# Side-chain swaps in a minibinder against a UPF0033 domain protein

The target was a UPF0033 domain-containing protein from Alphaproteobacteria.

Target sequence: MAMTKSFRSWENNMDEPWVVHDLTGLKCPLMSIMLERKIAEKADLYIQVISDAALAEIDIPMTLKKCGYVVVDHWGQKPQYFRAEMSDFPKVDASHGCDS

Starting binder sequence: RRRIRRVMRRVGRRFRRNPRDPRRAIAEIRRDLPRDIEELKQDDEEEARQLGFGIEYALRNQDADRLIAYADAFLNQ

Computed backbone of the complex, before any changes:
């Protein structure tokens, strides 16, 4: 009997739903620009952003909030890790990135 | 570090003086702070340099929220 493709494997995938955007090596303003572009291309429900920039603690949460995300976790030091979930009312503007 | 706070106090003051007109606050910052911004961009500290470029980018894009976030972050430390 053939098993469904989602038995054990999708349970492991559901435990780690975060789409990773690795922005290490990028600085302001390119870091914010690239993050906005990645979200504008595809606004995943659960994203993880990685950054080693000096202003990451300001720029990354700010950019995520502008794009309609709520930051739900933040850890690490050089690089820093941010996890964010799309809010109930997404405000992504495909024509101008995350500008509201 | 001390230059960052001084510049951010000057940025924050423009927004406090113009609470309903962020474009006027930005115009005042572009008029009054170009030397301060350039000095940040040339600072020995990476954080100050990134801040200088970040302020410049925010001014070009009329991004008042970013400027306010920078001021809040560095003045509340």
């Amino acid at each position: 009997m053939a098993m469904t493709k989602s038995f054990r494997s999708w349970e492991n995938n559901m435990d780690e739903p975060w789409v990773v955007h690795d922005l290490t090596g990028l600085k302001c303003p390119l870091m914010s620009i690239m993050l906005e572009r990645k979200i504008a291309e595809k606004a995943d429900l659960y994203i993880q952003v990685i950054s080693d920039a000096a202003l990451a603690e300001i720029d990354i949460p700010m950019t995520l909030k502008k794009c309609g995300y709520v930051v739900v976790d933040h850890w690490g030091q050089k690089p820093q890790y941010f996890r964010a979930e799309m809010s109930d009312f997404p405000k992504v503007d495909a024509s101008h990135g995350c500008d509201s | 570090r001390r230059r960052i706070r001084r510049v951010m106090r000057r940025v924050g003051r423009r927004f406090r003086r113009n609470p309903r007109d962020p474009r006027r606050a930005i115009a005042e910052i572009r008029r009054d702070l170009p030397r301060d911004i350039e000095e940040l961009k040339q600072d020995d500290e990476e954080e100050a340099r990134q801040l200088g470029f970040g302020i410049e980018y925010a001014l070009r894009n009329q991004d008042a929220d970013r400027l306010i976030a920078y001021a809040d972050a560095f003045l509340n430390q």

All structures and binding outcomes here were predicted by computer, and none was measured.

## Design 1: Y70→L

Y70, on the binder's fourth helix, lay against target I58 and D59 and hydrogen-bonded to D59. Carrying Y70→L, the binder was predicted to be far weaker than its parent, the starting sequence. It could not be placed reliably on the target. Leucine has neither the ring nor the hydroxyl, so losing either may have been responsible.

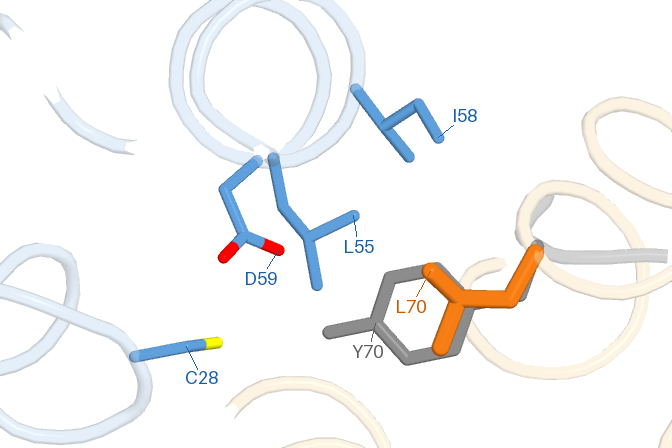
Y70→L beside target C28, L55, I58 and D59, with the old side chain gray, the new one orange and target residues blue. Dashes in these pictures mark polar contacts in a single prediction; the discussion ignores those that don't recur across predictions.

## Design 2: Y70→N

The same tyrosine, with its hydrogen bond to target D59, became a small polar residue. The variant's predicted affinity seemed far lower than the parent's, and its position on the target was uncertain. Asparagine can donate hydrogen bonds, but it was probably too short to reach D59 or cover I58.

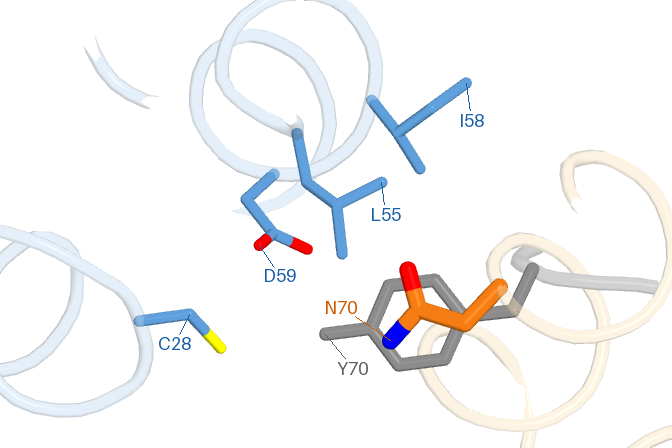
Y70→N with target C28, L55, I58 and D59.

## Design 3: Y57→L

Binder Y57, on the third helix, rested on target P29 and I33. The modeled complex suggested that Y57→L loosened binding relative to the parent. No dependable arrangement emerged to show the new contacts. Aromatic rings often stack well against proline, and leucine may have been a poor substitute for that flat face.

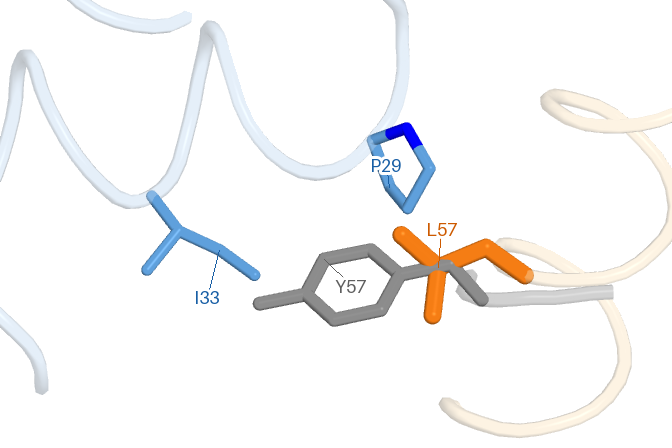
Y57→L beside target P29 and I33.

## Design 4: A73→K

A73, on the binder's fourth helix, touched only target I58. Scoring A73→K suggested better predicted binding, and this design became the parent.

The lysine lay along target L55, E57 and I58 and formed a salt bridge with E57, while binder A69 also came against I58. Both parts of lysine plausibly helped: its methylene groups could cover the hydrophobic patch while its amine reached the acid at the edge.

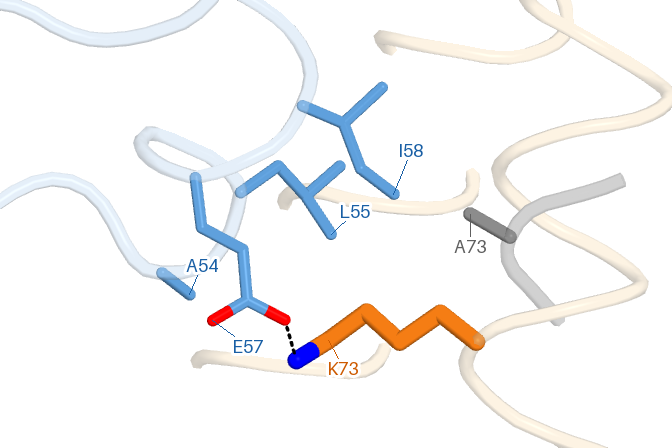
A73→K with target A54, L55, E57 and I58.

## Design 5: Q50→E

Q50, on the binder's third helix, contacted target K27 and A54 and hydrogen-bonded to the A54 backbone. What Q50→E did to predicted binding was essentially nothing, so the parent stayed. Glutamate kept those interactions and added contact with target A53 and L55. Its similar length and polar tip probably let it stand in for glutamine, although its charge produced no salt bridge with K27.

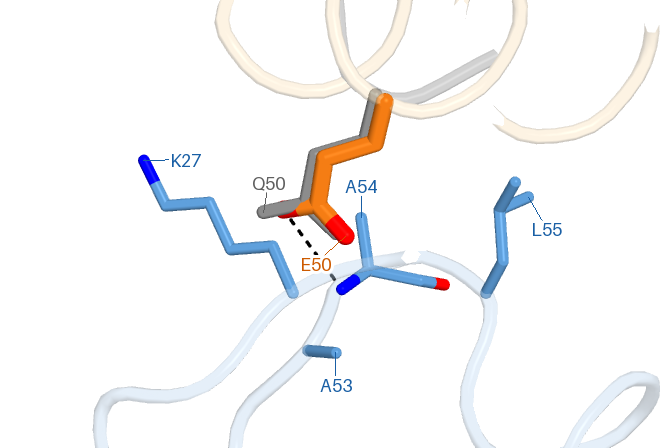
Q50→E among target K27, A53, A54 and L55.

## Design 6: Q50→K and R66→H

Binder Q50 held the backbone of target A54, while R66, on the binder's fourth helix, paired with target D59 and leaned on M62. Carrying Q50→K and R66→H, the binder was expected to be far weaker than the parent. The prediction did not settle on a binding mode. Lysine may have been repelled by target K27, and the shorter, mostly neutral histidine would struggle to keep the salt bridge, but the two effects could not be separated.

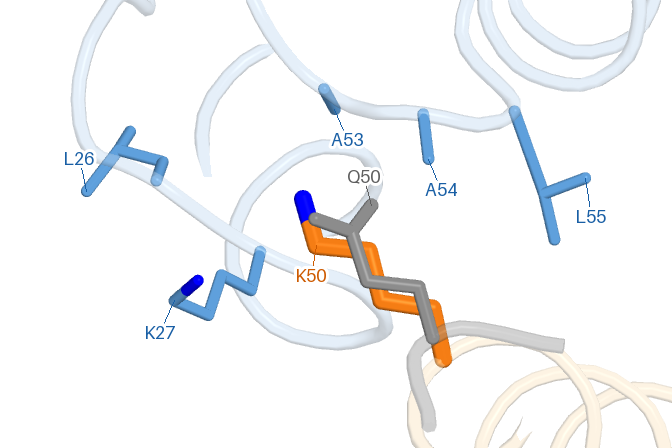
Q50→K with target L26, K27, A53, A54 and L55.

## Design 7: D63→N

D63, in a binder loop, had formed a salt bridge with target K66 in the starting complex but had no consistent partner in the parent. The D63→N variant's computed affinity seemed about the same as the parent's, and the swap was not kept. Asparagine made no lasting contact either, suggesting that this charge contributed little.

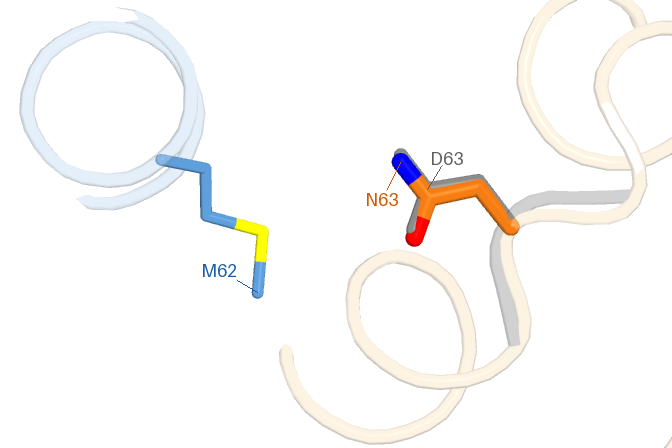
D63→N shown with target M62.

## Design 8: Y57→R and R66→Y

Binder Y57 lay on target P29, and binder R66 engaged target D59 and M62. Modeling suggested that Y57→R with R66→Y greatly loosened binding compared with the parent. The binder's placement became unreliable. The exchange removed a ring beside the proline and a positive charge beside the aspartate, and either loss could have mattered.

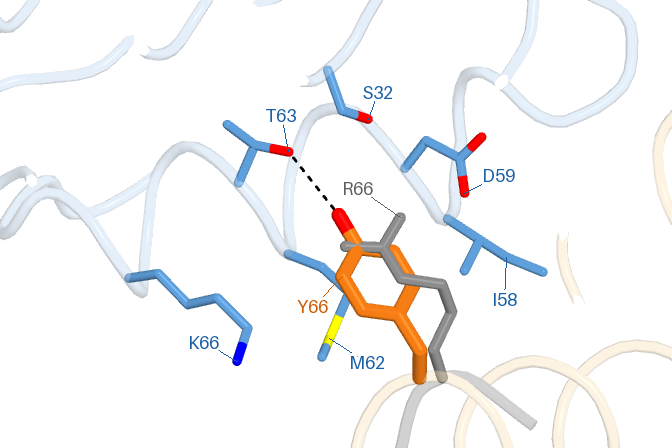
R66→Y with target S32, I58, D59, M62, T63 and K66.

## Design 9: K73→N

Binder K73 stretched across target L55, E57 and I58, pairing its charge with E57. Scoring K73→N pointed to poorer predicted binding than the parent's. Asparagine touched only I58, and binder A69 lost its contact with that residue. This resembled the original alanine's situation, consistent with a need for length, positive charge or both.

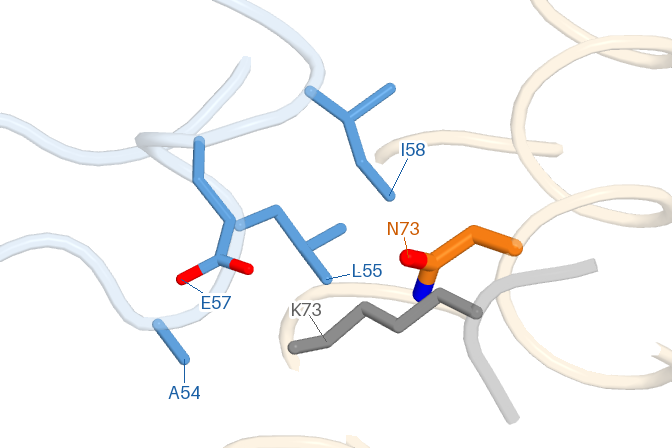
K73→N beside target A54, L55, E57 and I58.

## Design 10: Y70→L

Y70→L came up again, now in the parent with K73, where the tyrosine touched target L55 and I58 and hydrogen-bonded to D59. What the swap did to predicted binding was reduce it sharply. Again the complex was poorly defined, so the nearby lysine apparently could not make up for the tyrosine.

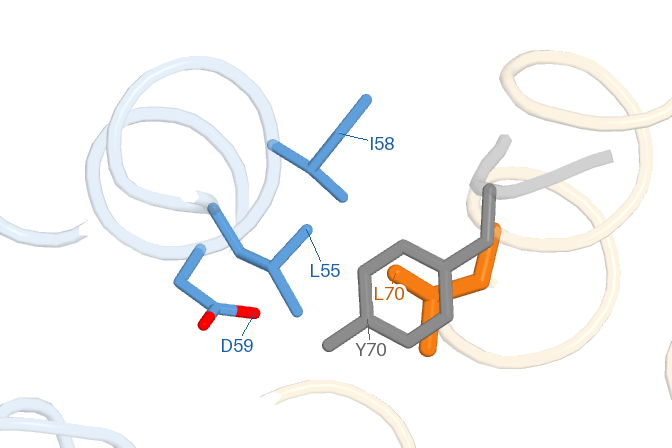
Y70→L with target L55, I58 and D59.

## Design 11: K73→M

This swap replaced the lysine that spanned target L55, E57 and I58 with a long but uncharged side chain. Carrying K73→M, the binder was predicted to be weaker than the parent. Methionine still touched E57 and I58 but formed no salt bridge, and both it and binder L51 were out of contact with target L55. Reach alone seemed insufficient, which argued that lysine's charge mattered.

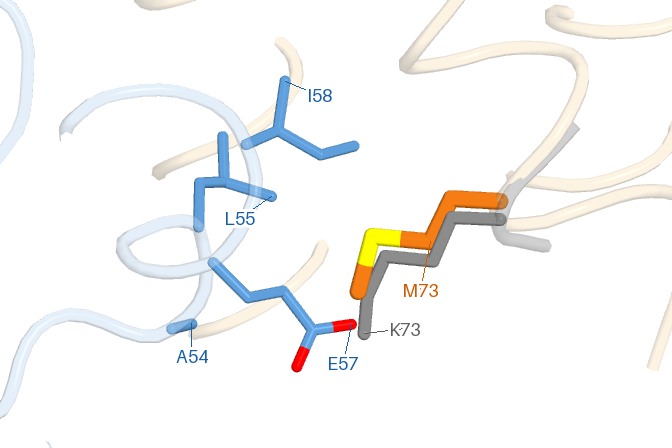
K73→M with target A54, L55, E57 and I58.

## Design 12: L51→F

L51, on the binder's third helix, sat against target L55. The L51→F variant's modeled affinity appeared lower than the parent's. Phenylalanine kept the contact, but binder F74 no longer reached L55. The larger, rigid ring may have displaced its neighbor from the leucine they had shared.

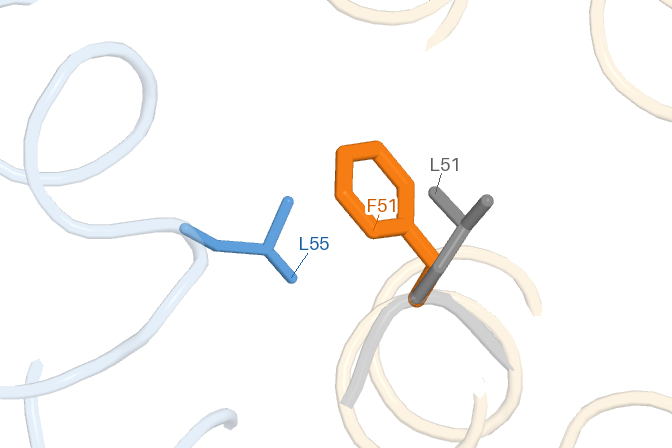
L51→F beside target L55.

## Design 13: L51→M and R66→T

Binder L51 touched target L55, and binder R66 supplied a salt bridge to target D59 and contact with M62. The modeled complex suggested that L51→M with R66→T left binding about unchanged, and the parent was retained.

Methionine stayed on L55, threonine only grazed target I58, D59 and M62, and binder A69 came away from I58. The arginine's salt bridge therefore looked dispensable, although a gain from the flexible methionine could have masked its loss.

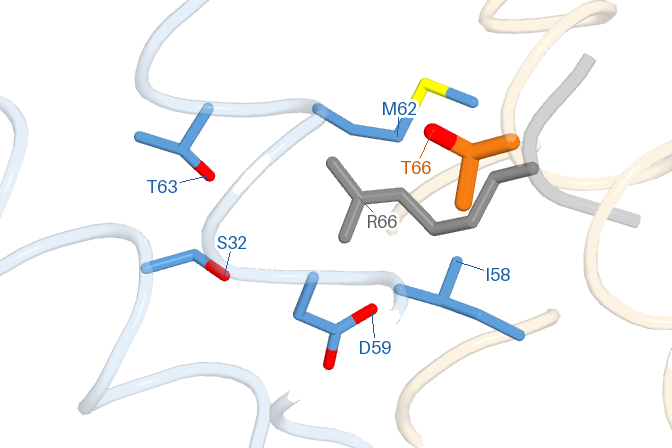
R66→T with target S32, I58, D59, M62 and T63.

## Design 14: G54→W and Y70→L

G54, on the binder's third helix, just brushed target C28, while binder Y70 engaged target L55, I58 and D59. Scoring G54→W with Y70→L suggested far poorer predicted binding than the parent's, with no trustworthy geometry for the complex. Y70→L had done as much alone, so all that could be said of tryptophan was that it offered no rescue.

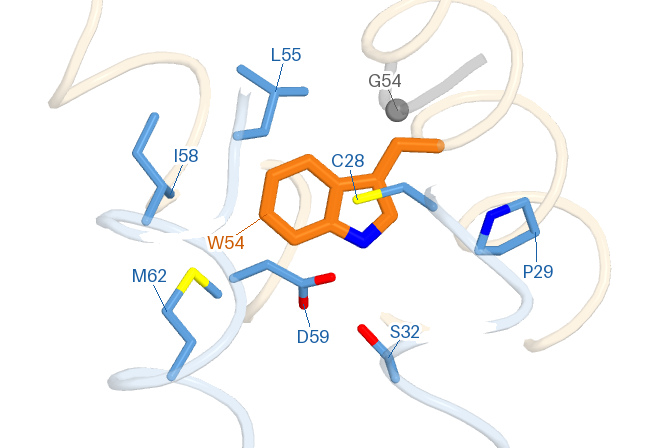
G54→W among target C28, P29, S32, L55, I58, D59 and M62.

## Design 15: E47→K

E47, on the binder's third helix, touched target A54. The predicted effect of E47→K was to reduce binding greatly relative to the parent, leaving the binder without a well-defined position. That modest alanine contact did not explain so large a change. One possibility was that a positive charge on this stretch of helix was unwelcome near target K27.

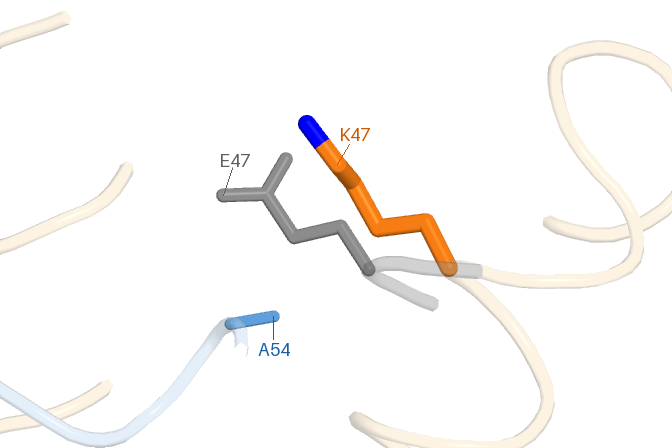
E47→K beside target A54.

## Design 16: G54→S and Q62→Y

Binder G54 made only glancing contact with target C28, and Q62, in a binder loop, had no persistent target contact. Carrying G54→S and Q62→Y, the binder was predicted to be far stronger than the parent, and it became the new parent.

Serine lightly touched target C28, P29, L55 and D59, while binder Y62 found no steady partner. Binder Q50 gained a hydrogen bond to the backbone of target C28, and binder A69 lost contact with target I58. Serine may have filled a small gap and helped seat Q50, a helical turn away. Neither swap was tried alone, however, and the tyrosine could have acted indirectly.

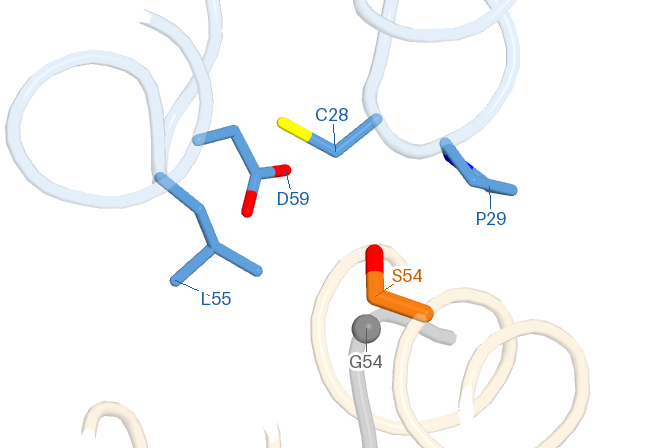
G54→S with target C28, P29, L55 and D59.

## Design 17: S54→T and K73→E

Binder S54 skimmed target C28, P29, L55 and D59, while binder K73 paired with target E57 and lay on I58. With S54→T and K73→E, predicted affinity seemed far lower than the parent's.

Threonine kept the light contacts except D59, and glutamate retained only I58. Elsewhere, binder E47 moved from target A54 to L55, which binder Q50 also picked up and binder Y70 lost. Binder D63 regained its salt bridge with target K66. Repulsion between the new glutamate and target E57 was a likely cause of the decline, though threonine's extra methyl group may also have disturbed the fit.

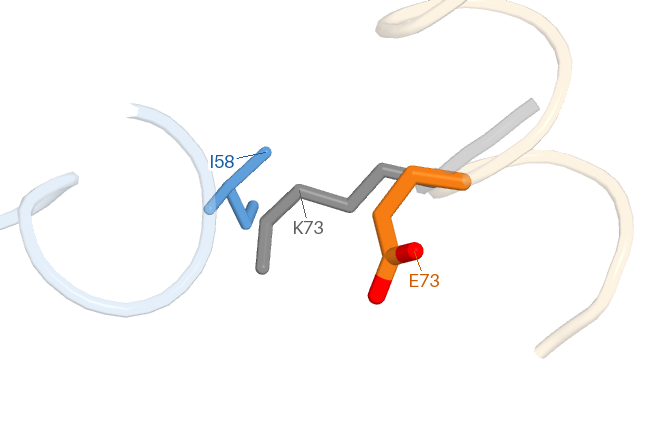
K73→E beside target I58, with the old binder superimposed on the new pose.

## Design 18: Q50→L and K73→I

Binder Q50 hydrogen-bonded to the target backbone at C28 and A54, and binder K73 formed the salt bridge with target E57. Modeling suggested that Q50→L with K73→I loosened binding severely versus the parent. No credible placement remained to inspect. Neither hydrocarbon side chain could supply those polar interactions, so both swaps plausibly contributed.

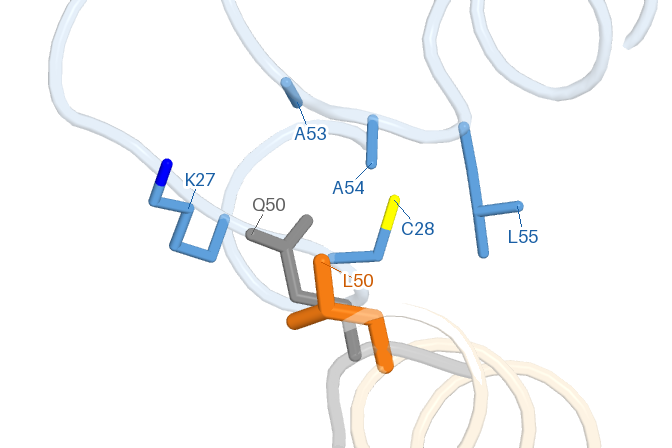
Q50→L with target K27, C28, A53, A54 and L55.

## Design 19: Q50→V

Here binder Q50, which lay against target K27 and A54 and bonded to the C28 and A54 backbone, was changed alone. Scoring Q50→V suggested far poorer predicted binding than the parent's. Valine touched target K27, C28 and L55 without those hydrogen bonds. Binder K73 gained contact with L55, and binder L51 lost it. Since glutamate had been tolerated in an earlier parent, the likely requirement was a polar tip able to reach and bond to the target backbone.

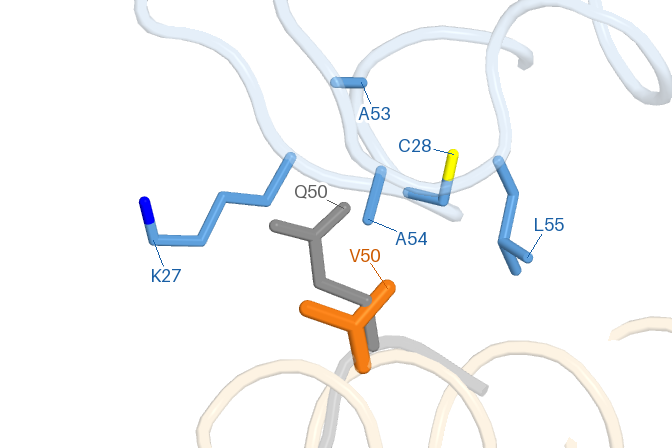
Q50→V among target K27, C28, A53, A54 and L55.

## The resulting binder

The best was design 16, which carried G54→S, Q62→Y and A73→K. It was predicted to bind far better than the starting sequence, and its interface was modeled with confidence.

Final binder sequence: RRRIRRVMRRVGRRFRRNPRDPRRAIAEIRRDLPRDIEELKQDDEEEARQLGFSIEYALRNYDADRLIAYADKFLNQ

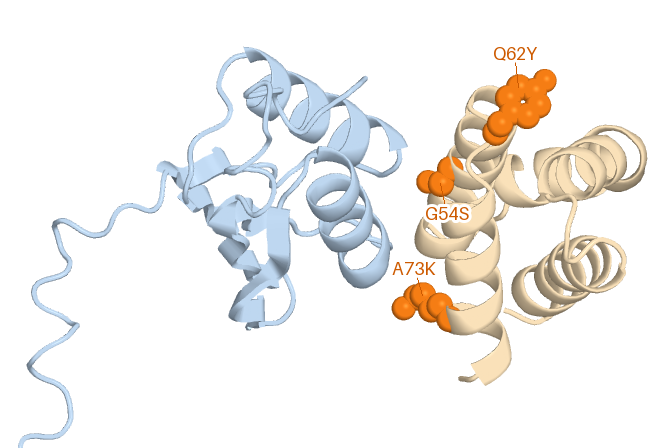
The whole final complex, with the target pale blue, the binder pale orange and side chains that differ from the start as orange spheres.

## What this target wants from a binder

The predictions favored hydrophobic cover over target L55 and I58, combined with polar groups reaching the neighboring acids. Tyrosine at binder position 70 did both jobs, bonding to target D59, and lysine at 73 did likewise with target E57. Leucine or asparagine at 70 was very costly, and alanine, asparagine and methionine all fell short at 73. Binder L51 and F74 completed the cover on L55, with phenylalanine at 51 disfavored.

Against the target's loops, the predictions favored glutamine at binder position 50 for its backbone hydrogen bonds, tolerated glutamate and strongly penalized valine. They also favored keeping this stretch acidic: binder E46 paired with target K27 in the final complex, and lysine at binder position 47 was a swap to avoid. Over target P29 and I33, tyrosine suited binder position 57 better than leucine.

Serine at binder position 54 and tyrosine at 62 were favored as a pair, with their separate contributions unknown. Binder D63 could lose its charge without a predicted penalty. Binder R66 contacted target D59, M62 and T63 in the final model, yet had appeared replaceable by threonine alongside L51→M. The clearest predicted preferences were for an acid at 47, a long hydrogen-bonding side chain at 50, tyrosine at 70 and a long, positively charged side chain at 73.